Designing a minibinder against a TlpA family protein disulfide reductase

The target is a TlpA family protein disulfide reductase from Gammaproteobacteria: MLKRLTSLMIVLTCLSASCFASDDTKPLQEFADFKAQHKGKVIYLDFWASWCTPCRKSFPWMNDMQAKYQQAGLVVVSVNLDSKRDNAIAFLQQTPADFHILYDEKGLLAKQFKLKGMPSSYLFNREGELVSAHTGFNGTKKVLYEQEITQQLAQ

The starting design is a 69-residue minibinder: NDEDDDEEFRIQLMASSMFDDIEERGGKDAEEIRRLYEEFLRAVDGGNSEKARALFIKMRSVYLEIVND

Modelled complex:
């Protein structure tokens, strides 16, 4: 008859304050964590909102970029700027994203990047350095953007 | 205040997205939207928030007529 209960299995949950970051700084910390998680990958960062018609046009292309270059080391991430998250959710139901979404409902991350317009995109090399920034999206610009992605992936 | 600054930041991004959409479409209506957008940017740069908001409202009205035509 074996009673091997070290019955005091205390599931020691993480008690660090970092597990429960403040809502005011959450998108800044989430992006920093995203970059750290994907160190060594090329990161394509997009900013969008449900009221941005040309932003909707970029989503199929970003899905294609993520699928096409994932094994080469591309990660696509998009930051939503809707102040009401329900608008972003409705948009995503009609326009699916196969890439990571961050929510920046107070625009703190957008202000840190000093956005001048929409859509906006930023390319980070494998060292996490910003190497390209663009405003706008169209058939000509997406060719340039993919060329820049492949140049960084070849590093 | 912070809420007014946040609203102005958002209407700048909204105006930019309308301009980007119309520039891709081209045509004579792009000239009107470009003129309004340039006036809007001058109002923002000049710190005239009331004028910038009025220009945004006008620009959005013109934009909706174009895309719904």
């Amino acid at each position: 008859m074996l009673k091997r209960l070290t019955s005091l299995m205390i599931v020691l949950t993480c008690l660090s304050a970092s597990c429960f970051a403040s809502d005011d700084t959450k998108p800044l910390q989430e992006f920093a964590d995203f970059k750290a998680q994907h160190k060594g990958k090329v990161i394509y960062l997009d900013f969008w909102a449900s009221w941005c018609t040309p932003c909707r046009k970029s989503f199929p292309w970003m899905n294609d970029m993520q699928a096409k270059y994932q094994q080469a080391g591309l990660v696509v991430v998009s930051v939503n700027l809707d102040s009401k998250r329900d608008n972003a959710i409705a948009f995503l139901q009609q326009t699916p994203a196969d890439f990571h979404i961050l929510y920046d409902e107070k625009g703190l991350l957008a202000k840190q990047f000093k956005l001048k317009g929409m859509p906006s995109s930023y390319l980070f090399n494998r060292e996490g350095e910003l190497v390209s920034a663009h405003t706008g999206f169209n058939g000509t610009k997406k060719v340039l953007y993919e060329q820049e992605i492949t140049q960084q992936l070849a590093q | 205040n912070d809420e007014d600054d946040d609203e102005e930041f958002r209407i700048q991004l909204m105006a930019s997205s309308m301009f980007d959409d119309i520039e891709e479409r081209g045509g004579k209506d792009a000239e009107e939207i470009r003129r309004l957008y340039e006036e809007f940017l001058r109002a923002v740069d000049g710190g005239n928030s009331e004028k910038a908001r009025a220009l945004f409202i006008k620009m959005r009205s013109v934009y909706l007529e174009i895309v719904n035509d």

All structures and binding outcomes here are computational predictions, not measurements.

The starting design is the first reference for comparison. Its Gln12, in helix 1, has no steady target contact. If the Q12T variant were made, would it be expected to lose grip on the target?

Result: No, its predicted grip tightens, and it becomes the reference. Thr12 grazes target Lys116, while binder Arg10 gains a hydrogen bond to the backbone of target Leu81. The benefit may come from a subtle reseating of the helix.

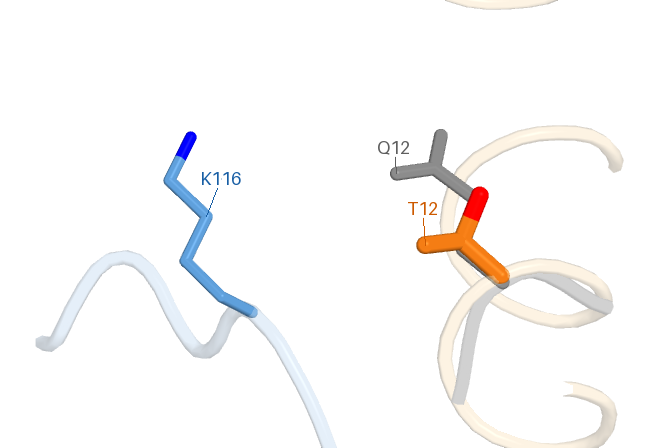
Q12T near target Lys116, with the old side chain gray, the new one orange and the target blue. Throughout, dashed lines are the polar contacts of just the one model drawn; a bond that most other predictions lack is treated as absent in the text.

In binder helix 1, Glu8 has no steady contact, Arg10 bonds to target Leu81, and Ser17 lies against target Cys52 and Met118. Is the E8A, R10W, S17A design predicted to bind more strongly?

Result: Yes, it appears to, and all three changes enter the reference. Trp10 rests on target Leu81 and Gly107, Ala17 keeps only Cys52, and Ala8 remains unengaged. Binder Leu13 also gains target Lys116. The broad indole ring may bury more surface and the alanines may steady the helix, but their contributions cannot be separated.

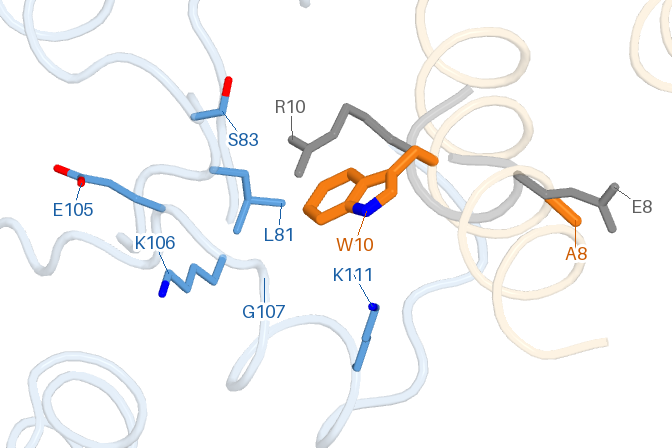
R10W and E8A, with target Leu81, Lys106, Gly107 and Lys111.

Along the same helix, Asp6 and Glu24 form salt bridges with target Lys111 and Lys57, respectively. Binder Ser16 sits against target Gly117 and hydrogen-bonds to the Met118 backbone. Does combining D6R, S16V and E24D favour binding or disfavour it?

Result: It strongly disfavours predicted binding, and no reliable bound arrangement emerges. Arginine may repel target Lys111, and valine lacks serine's hydrogen-bonding hydroxyl. The reference stands.

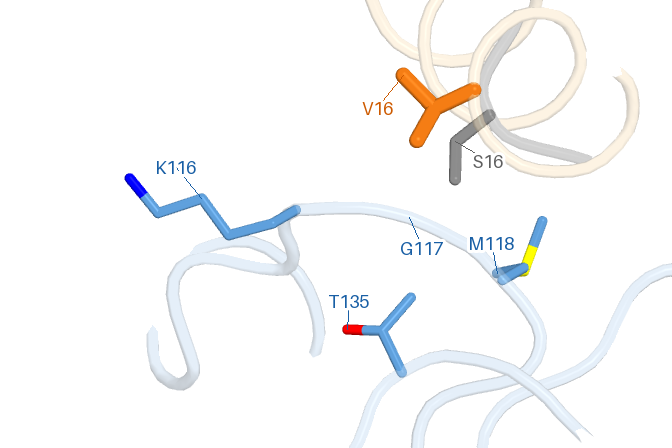
S16V, with target Lys116, Gly117 and Met118.

Binder Asp6 pairs with target Lys111, binder Leu13 nestles along target Leu115 through Met118, and binder Asp20 touches target Pro54. How would binding shift if the binder took on D6L, L13Q and D20S?

Result: It is predicted to weaken greatly, so the changes are dropped. Gln13 hydrogen-bonds to the backbone of target Leu115 and Gly117, but Leu6 and Ser20 only skim the target. The new bonds probably cannot repay a lost salt bridge and poorer nonpolar packing.

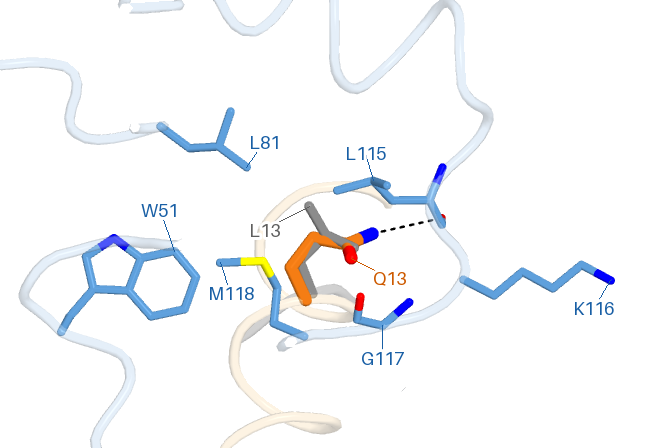
L13Q, with target Trp51, Leu81 and Leu115 through Met118.

Binder Ser16 meets target Gly117 and Met118, while binder Ala17 and Glu24 meet target Cys52 and Lys57, respectively. What do S16Y, A17Y and E24Y together do to binding?

Result: They severely impair modelled binding and are discarded. The binder cannot be placed with confidence, plausibly because tyrosine rings do not fit where small residues brought the helix close to the target.

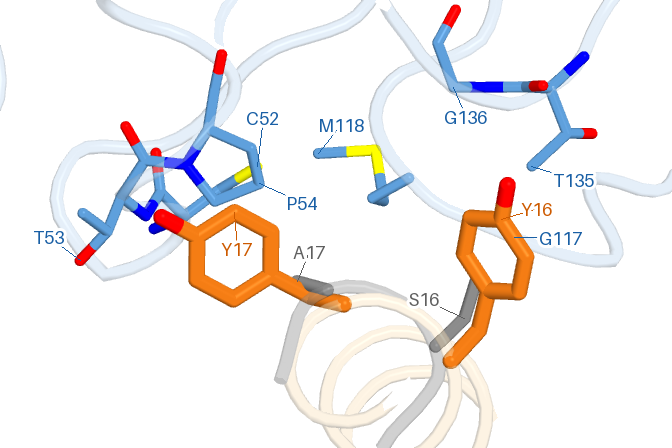
A17Y and S16Y laid onto the reference pose, with target Cys52, Pro54, Gly117 and Met118.

Binder Phe9, in helix 1, covers target Ala110, Lys111 and Leu115. Binder Ala17 and Asp20 touch target Cys52 and Pro54, respectively. Would a variant with F9W, A17F and D20Y lose grip?

Result: Yes, its predicted grip loosens sharply, and the reference is kept. No dependable complex is found. All three side chains grow, so crowding is a reasonable guess.

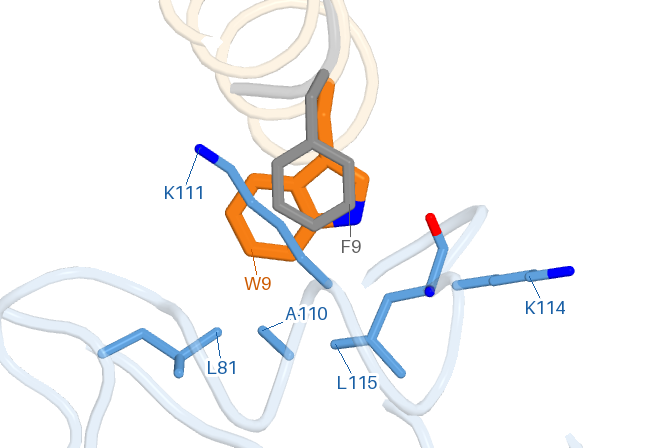
F9W laid onto the reference pose, with target Ala110, Lys111 and Leu115.

Binder Phe9 lies on the target's Ala110 patch, binder Thr12 brushes target Lys116, and binder Ser16 bonds to target Met118. Is the F9R, T12W, S16Q design predicted to bind more strongly?

Result: No, it appears to bind far more weakly, has no clear placement and is set aside. Arginine brings positive charge toward target Lys111, and the other two replacements may be too bulky.

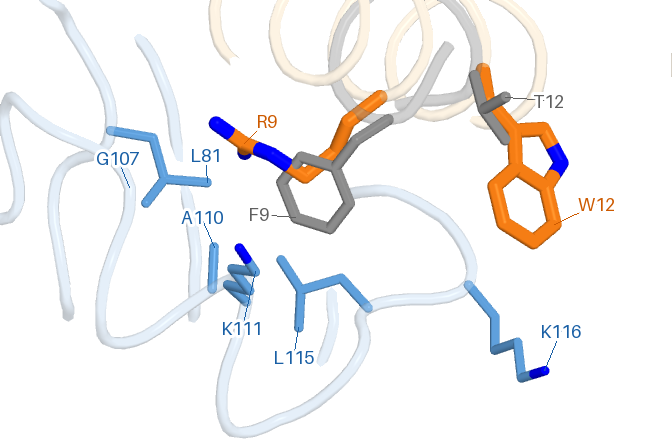
F9R and T12W, with target Ala110, Lys111, Leu115 and Lys116.

Binder Phe9 and Leu13 both contact target Leu115 and its surroundings, while binder Asp20 meets target Pro54. Do F9H, L13Q and D20E together favour binding or disfavour it?

Result: They heavily disfavour it in the prediction and are not kept. The bound geometry is uncertain, but making two hydrophobic residues more polar probably undermines the packing they share.

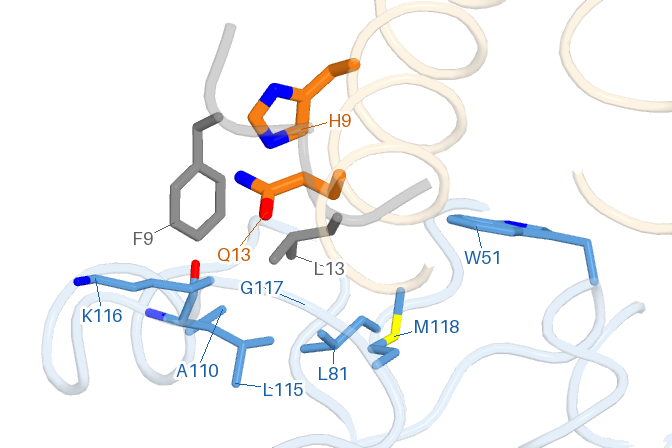
L13Q and F9H, with target Trp51, Ala110, Leu115 and Met118.

Binder Trp10 covers target Leu81 and Gly107, beside binder Phe9 and Leu13, which share target Leu115. How would binding shift with F9W, W10F and L13R?

Result: It is expected to weaken greatly, and the reference stays. With no trustworthy complex to inspect, one suspect is arginine's charge in a nonpolar site, though resizing the two rings may also matter.

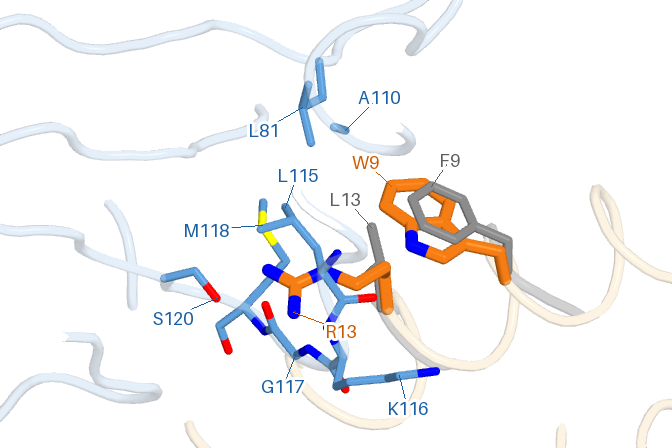
L13R and F9W laid onto the reference pose, with target Leu81, Ala110, Leu115 and Met118.

Binder Glu50, Lys51 and Val62 sit in helix 3 without lasting target contacts. What do E50D, K51R and V62A do to binding?

Result: They leave predicted binding about the same and are not adopted. The new residues do not engage the target either, which likely explains the indifference.

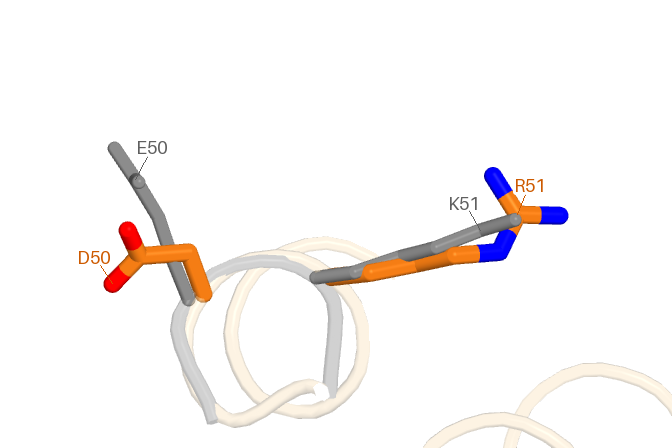
E50D and K51R, with no target residue close enough to draw.

Binder Phe9 rests on target Ala110, Lys111 and Leu115, binder Ser16 on target Gly117, and binder Asp20 on target Pro54. If the F9Y, S16T, D20L variant were made, would it lose grip?

Result: Yes, its modelled grip loosens greatly, with no convincing bound position, and it is dropped. Threonine keeps a hydroxyl, but its extra methyl may crowd the target backbone. Either of the other changes could also be responsible.

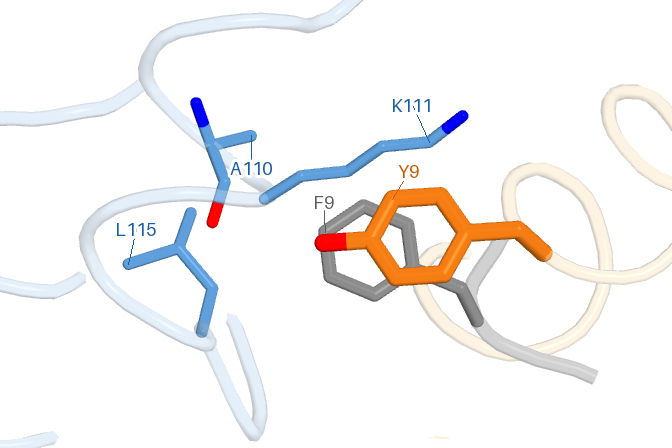
F9Y, with target Ala110, Lys111 and Leu115.

Binder Tyr63, in helix 3, hydrogen-bonds to target Thr53. Binder Phe9 occupies the target's Ala110 patch, and binder Glu24 pairs with target Lys57. Is the F9W, E24D, Y63F design predicted to bind more strongly?

Result: No, it appears much weaker, so the reference holds. Trp9 retains target Ala110 and Lys111 and trades packing against Leu115 for a hydrogen bond to its backbone. Asp24 keeps the salt bridge, while Phe63, lacking a hydroxyl, only grazes target Thr53. These modest differences do not readily explain so large a drop.

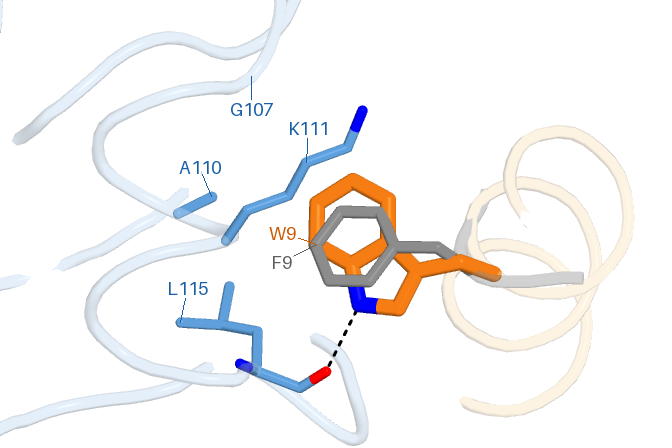
F9W, with target Gly107, Ala110, Lys111 and Leu115.

Binder Leu13 lies along target Leu115 through Met118, and binder Ala17 and Glu24 meet target Cys52 and Lys57, respectively. Does combining L13R, A17V and E24I favour binding or disfavour it?

Result: It strongly disfavours computed binding, leaves the complex unresolved and is not kept. A buried charge, a branched residue in a tight space and a lost salt bridge could each contribute.

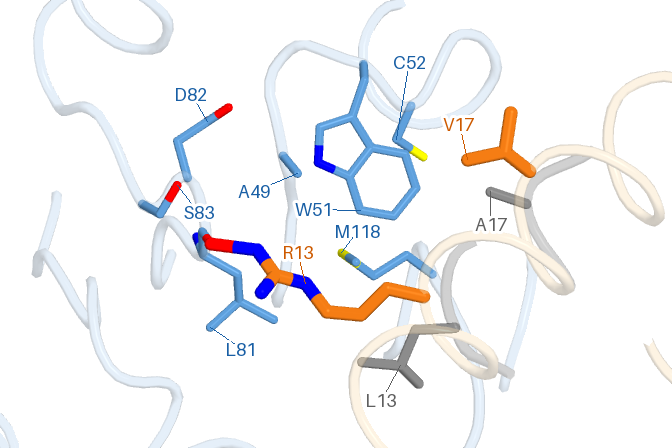
L13R and A17V, with target Trp51, Cys52, Leu81 and Met118.

Binder Asp20, in helix 1, leans on target Pro54. How would binding shift with D20N alone?

Result: It is predicted to shift little, so Asp20 stays. Asn20 hydrogen-bonds to the backbone of target Met118 instead. This seems an even trade between similarly sized residues, suggesting that negative charge is dispensable here.

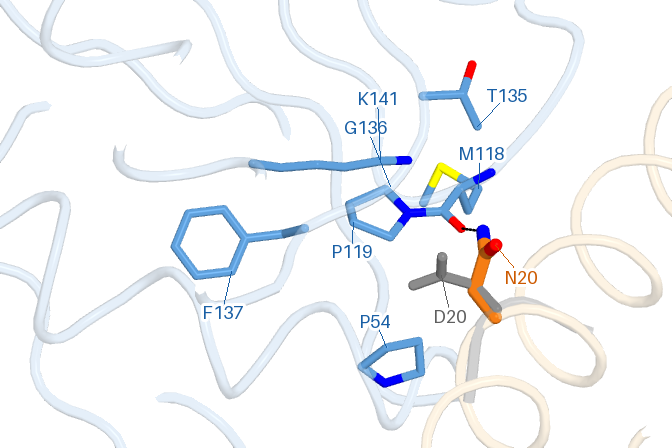
D20N, with target Pro54, Met118, Gly136 and Phe137.

In helix 1, binder Met14 lies against target Trp51, and binder Glu24 pairs with target Lys57. Binder Asp29, in a loop, has no steady contact. What do M14K, E24N and D29G do to binding?

Result: They enhance predicted binding, and this design becomes the reference. Lys14 still lies against target Trp51, presumably through its hydrocarbon stem. Asn24 gives up the salt bridge for hydrogen bonds to target Asn138 and the Phe137 backbone. Gly29 stays unengaged, and binder Tyr63 loses its bond to target Thr53. The new bonds may outweigh the losses, although no change is tested alone.

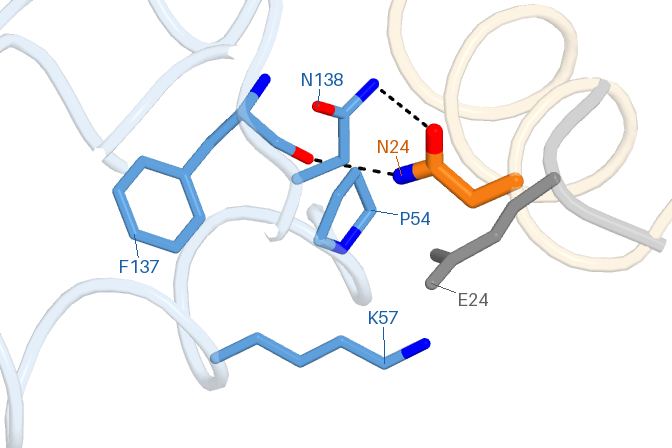
E24N, with target Pro54, Lys57, Phe137 and Asn138.

Binder Leu13 still fits against target Leu115 through Met118. Would a variant carrying only L13R lose grip?

Result: Yes, its predicted grip loosens greatly, and leucine is retained. Arg13 bonds to the backbone of target Leu115 but packs only against Met118, while binder Tyr63 regains its bond to target Thr53. This isolated change suggests that snug nonpolar packing here is worth more than added hydrogen bonds.

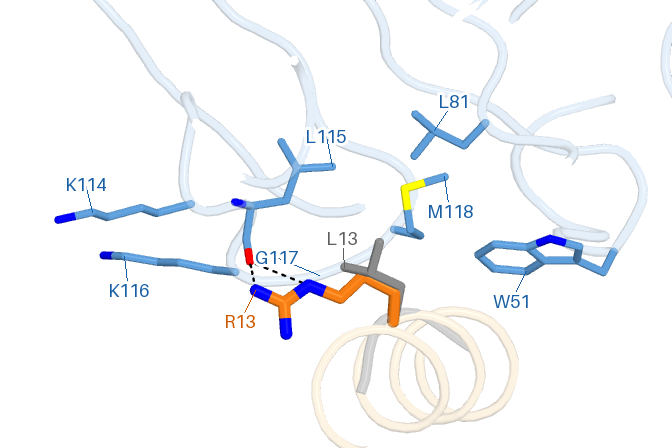
L13R, with target Trp51, Leu81 and Leu115 through Met118.

Binder Phe9 now contacts target Ala110 and Lys111, binder Ala17 meets target Cys52, and binder Tyr63 just reaches target Thr53. Is the F9M, A17K, Y63W design predicted to bind more strongly?

Result: No, it appears far weaker, lacks a reliable placement and is discarded. Lysine may be too long for alanine's space, though losing the ring at position 9 or enlarging the one at 63 could also hurt.

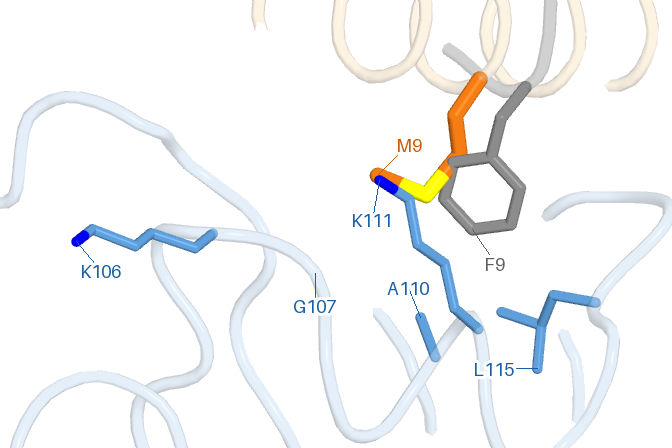
F9M laid onto the reference pose, with target Ala110, Lys111 and Leu115.

Binder Asn24 hydrogen-bonds to target Asn138 and the Phe137 backbone. Does N24Q favour binding or disfavour it?

Result: Neither, the prediction suggests, so Asn24 remains. Gln24 keeps the bond to target Phe137, adds one to Lys57 and merely rests against Asn138. Binder Asp20 loses contacts it has in this reference, with target Gly136 and the Phe137 backbone. The longer amide's gains and losses seem to cancel.

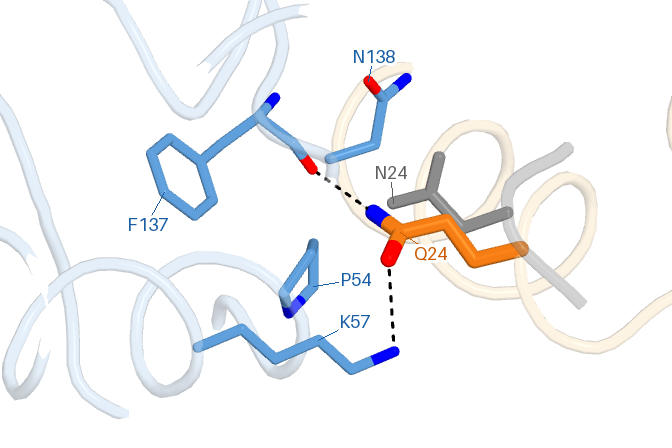
N24Q, with target Pro54, Lys57, Phe137 and Asn138.

Binder Val67, in helix 3, makes no consistent target contact. How would binding shift with V67I?

Result: It is expected to stay about level, and the change is not adopted. Ile67 also stays off the interface. Binder Tyr63 recovers its hydrogen bond to target Thr53, apparently to little effect.

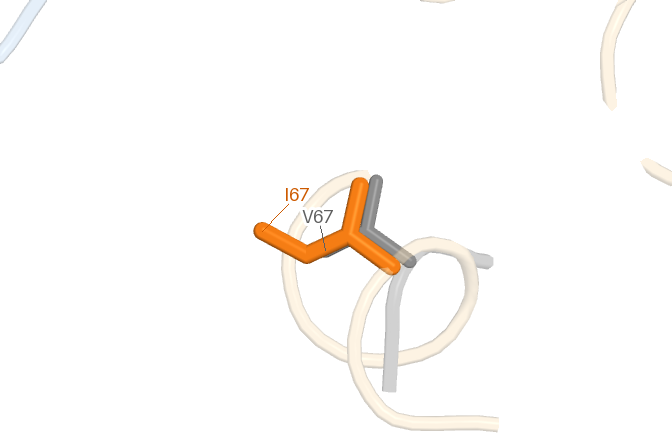
V67I, with no target residue close enough to draw.

The best design overall carries E8A, R10W, Q12T, M14K, S17A, E24N and D29G. Its interface is modelled with confidence, and its predicted binding is far better than that of the starting design.

Final sequence: NDEDDDEAFWITLKASAMFDDIENRGGKGAEEIRRLYEEFLRAVDGGNSEKARALFIKMRSVYLEIVND

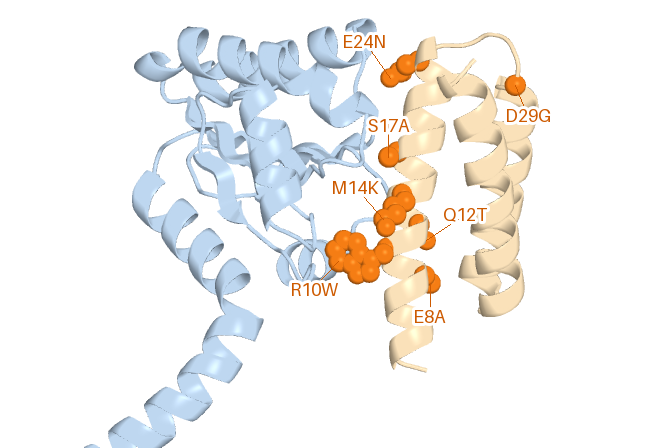
The whole final complex, with the target pale blue, the binder pale orange and side chains that differ from the start as orange spheres.

For this target, the predictions favour an interface carried by binder helix 1. The clearest preference is for nonpolar Leu13 against target Leu115 through Met118. Beside it, the favoured binder places aromatic Phe9 on target Ala110 and Lys111, aromatic Trp10 on target Leu81, Lys106 and Gly107, acidic Asp6 opposite target Lys111, and a long side chain at position 14 on target Trp51. Small residues suit binder positions 16 and 17, with serine bonding to the target's Met118 backbone and alanine meeting its Cys52. Farther along, binder Asp21 rests on target Thr53 and Pro54, aspartate or asparagine serves at position 20, and an amide at 24 reaches the target's Phe137 backbone.

The predictions argue against arginine at binder position 13. Less certainly, since these changes come only in groups, they also discourage glutamine there, larger residues at 16 and 17, and replacing Asp6 or Phe9. Modest changes to helix 3 away from the interface bring no predicted gain.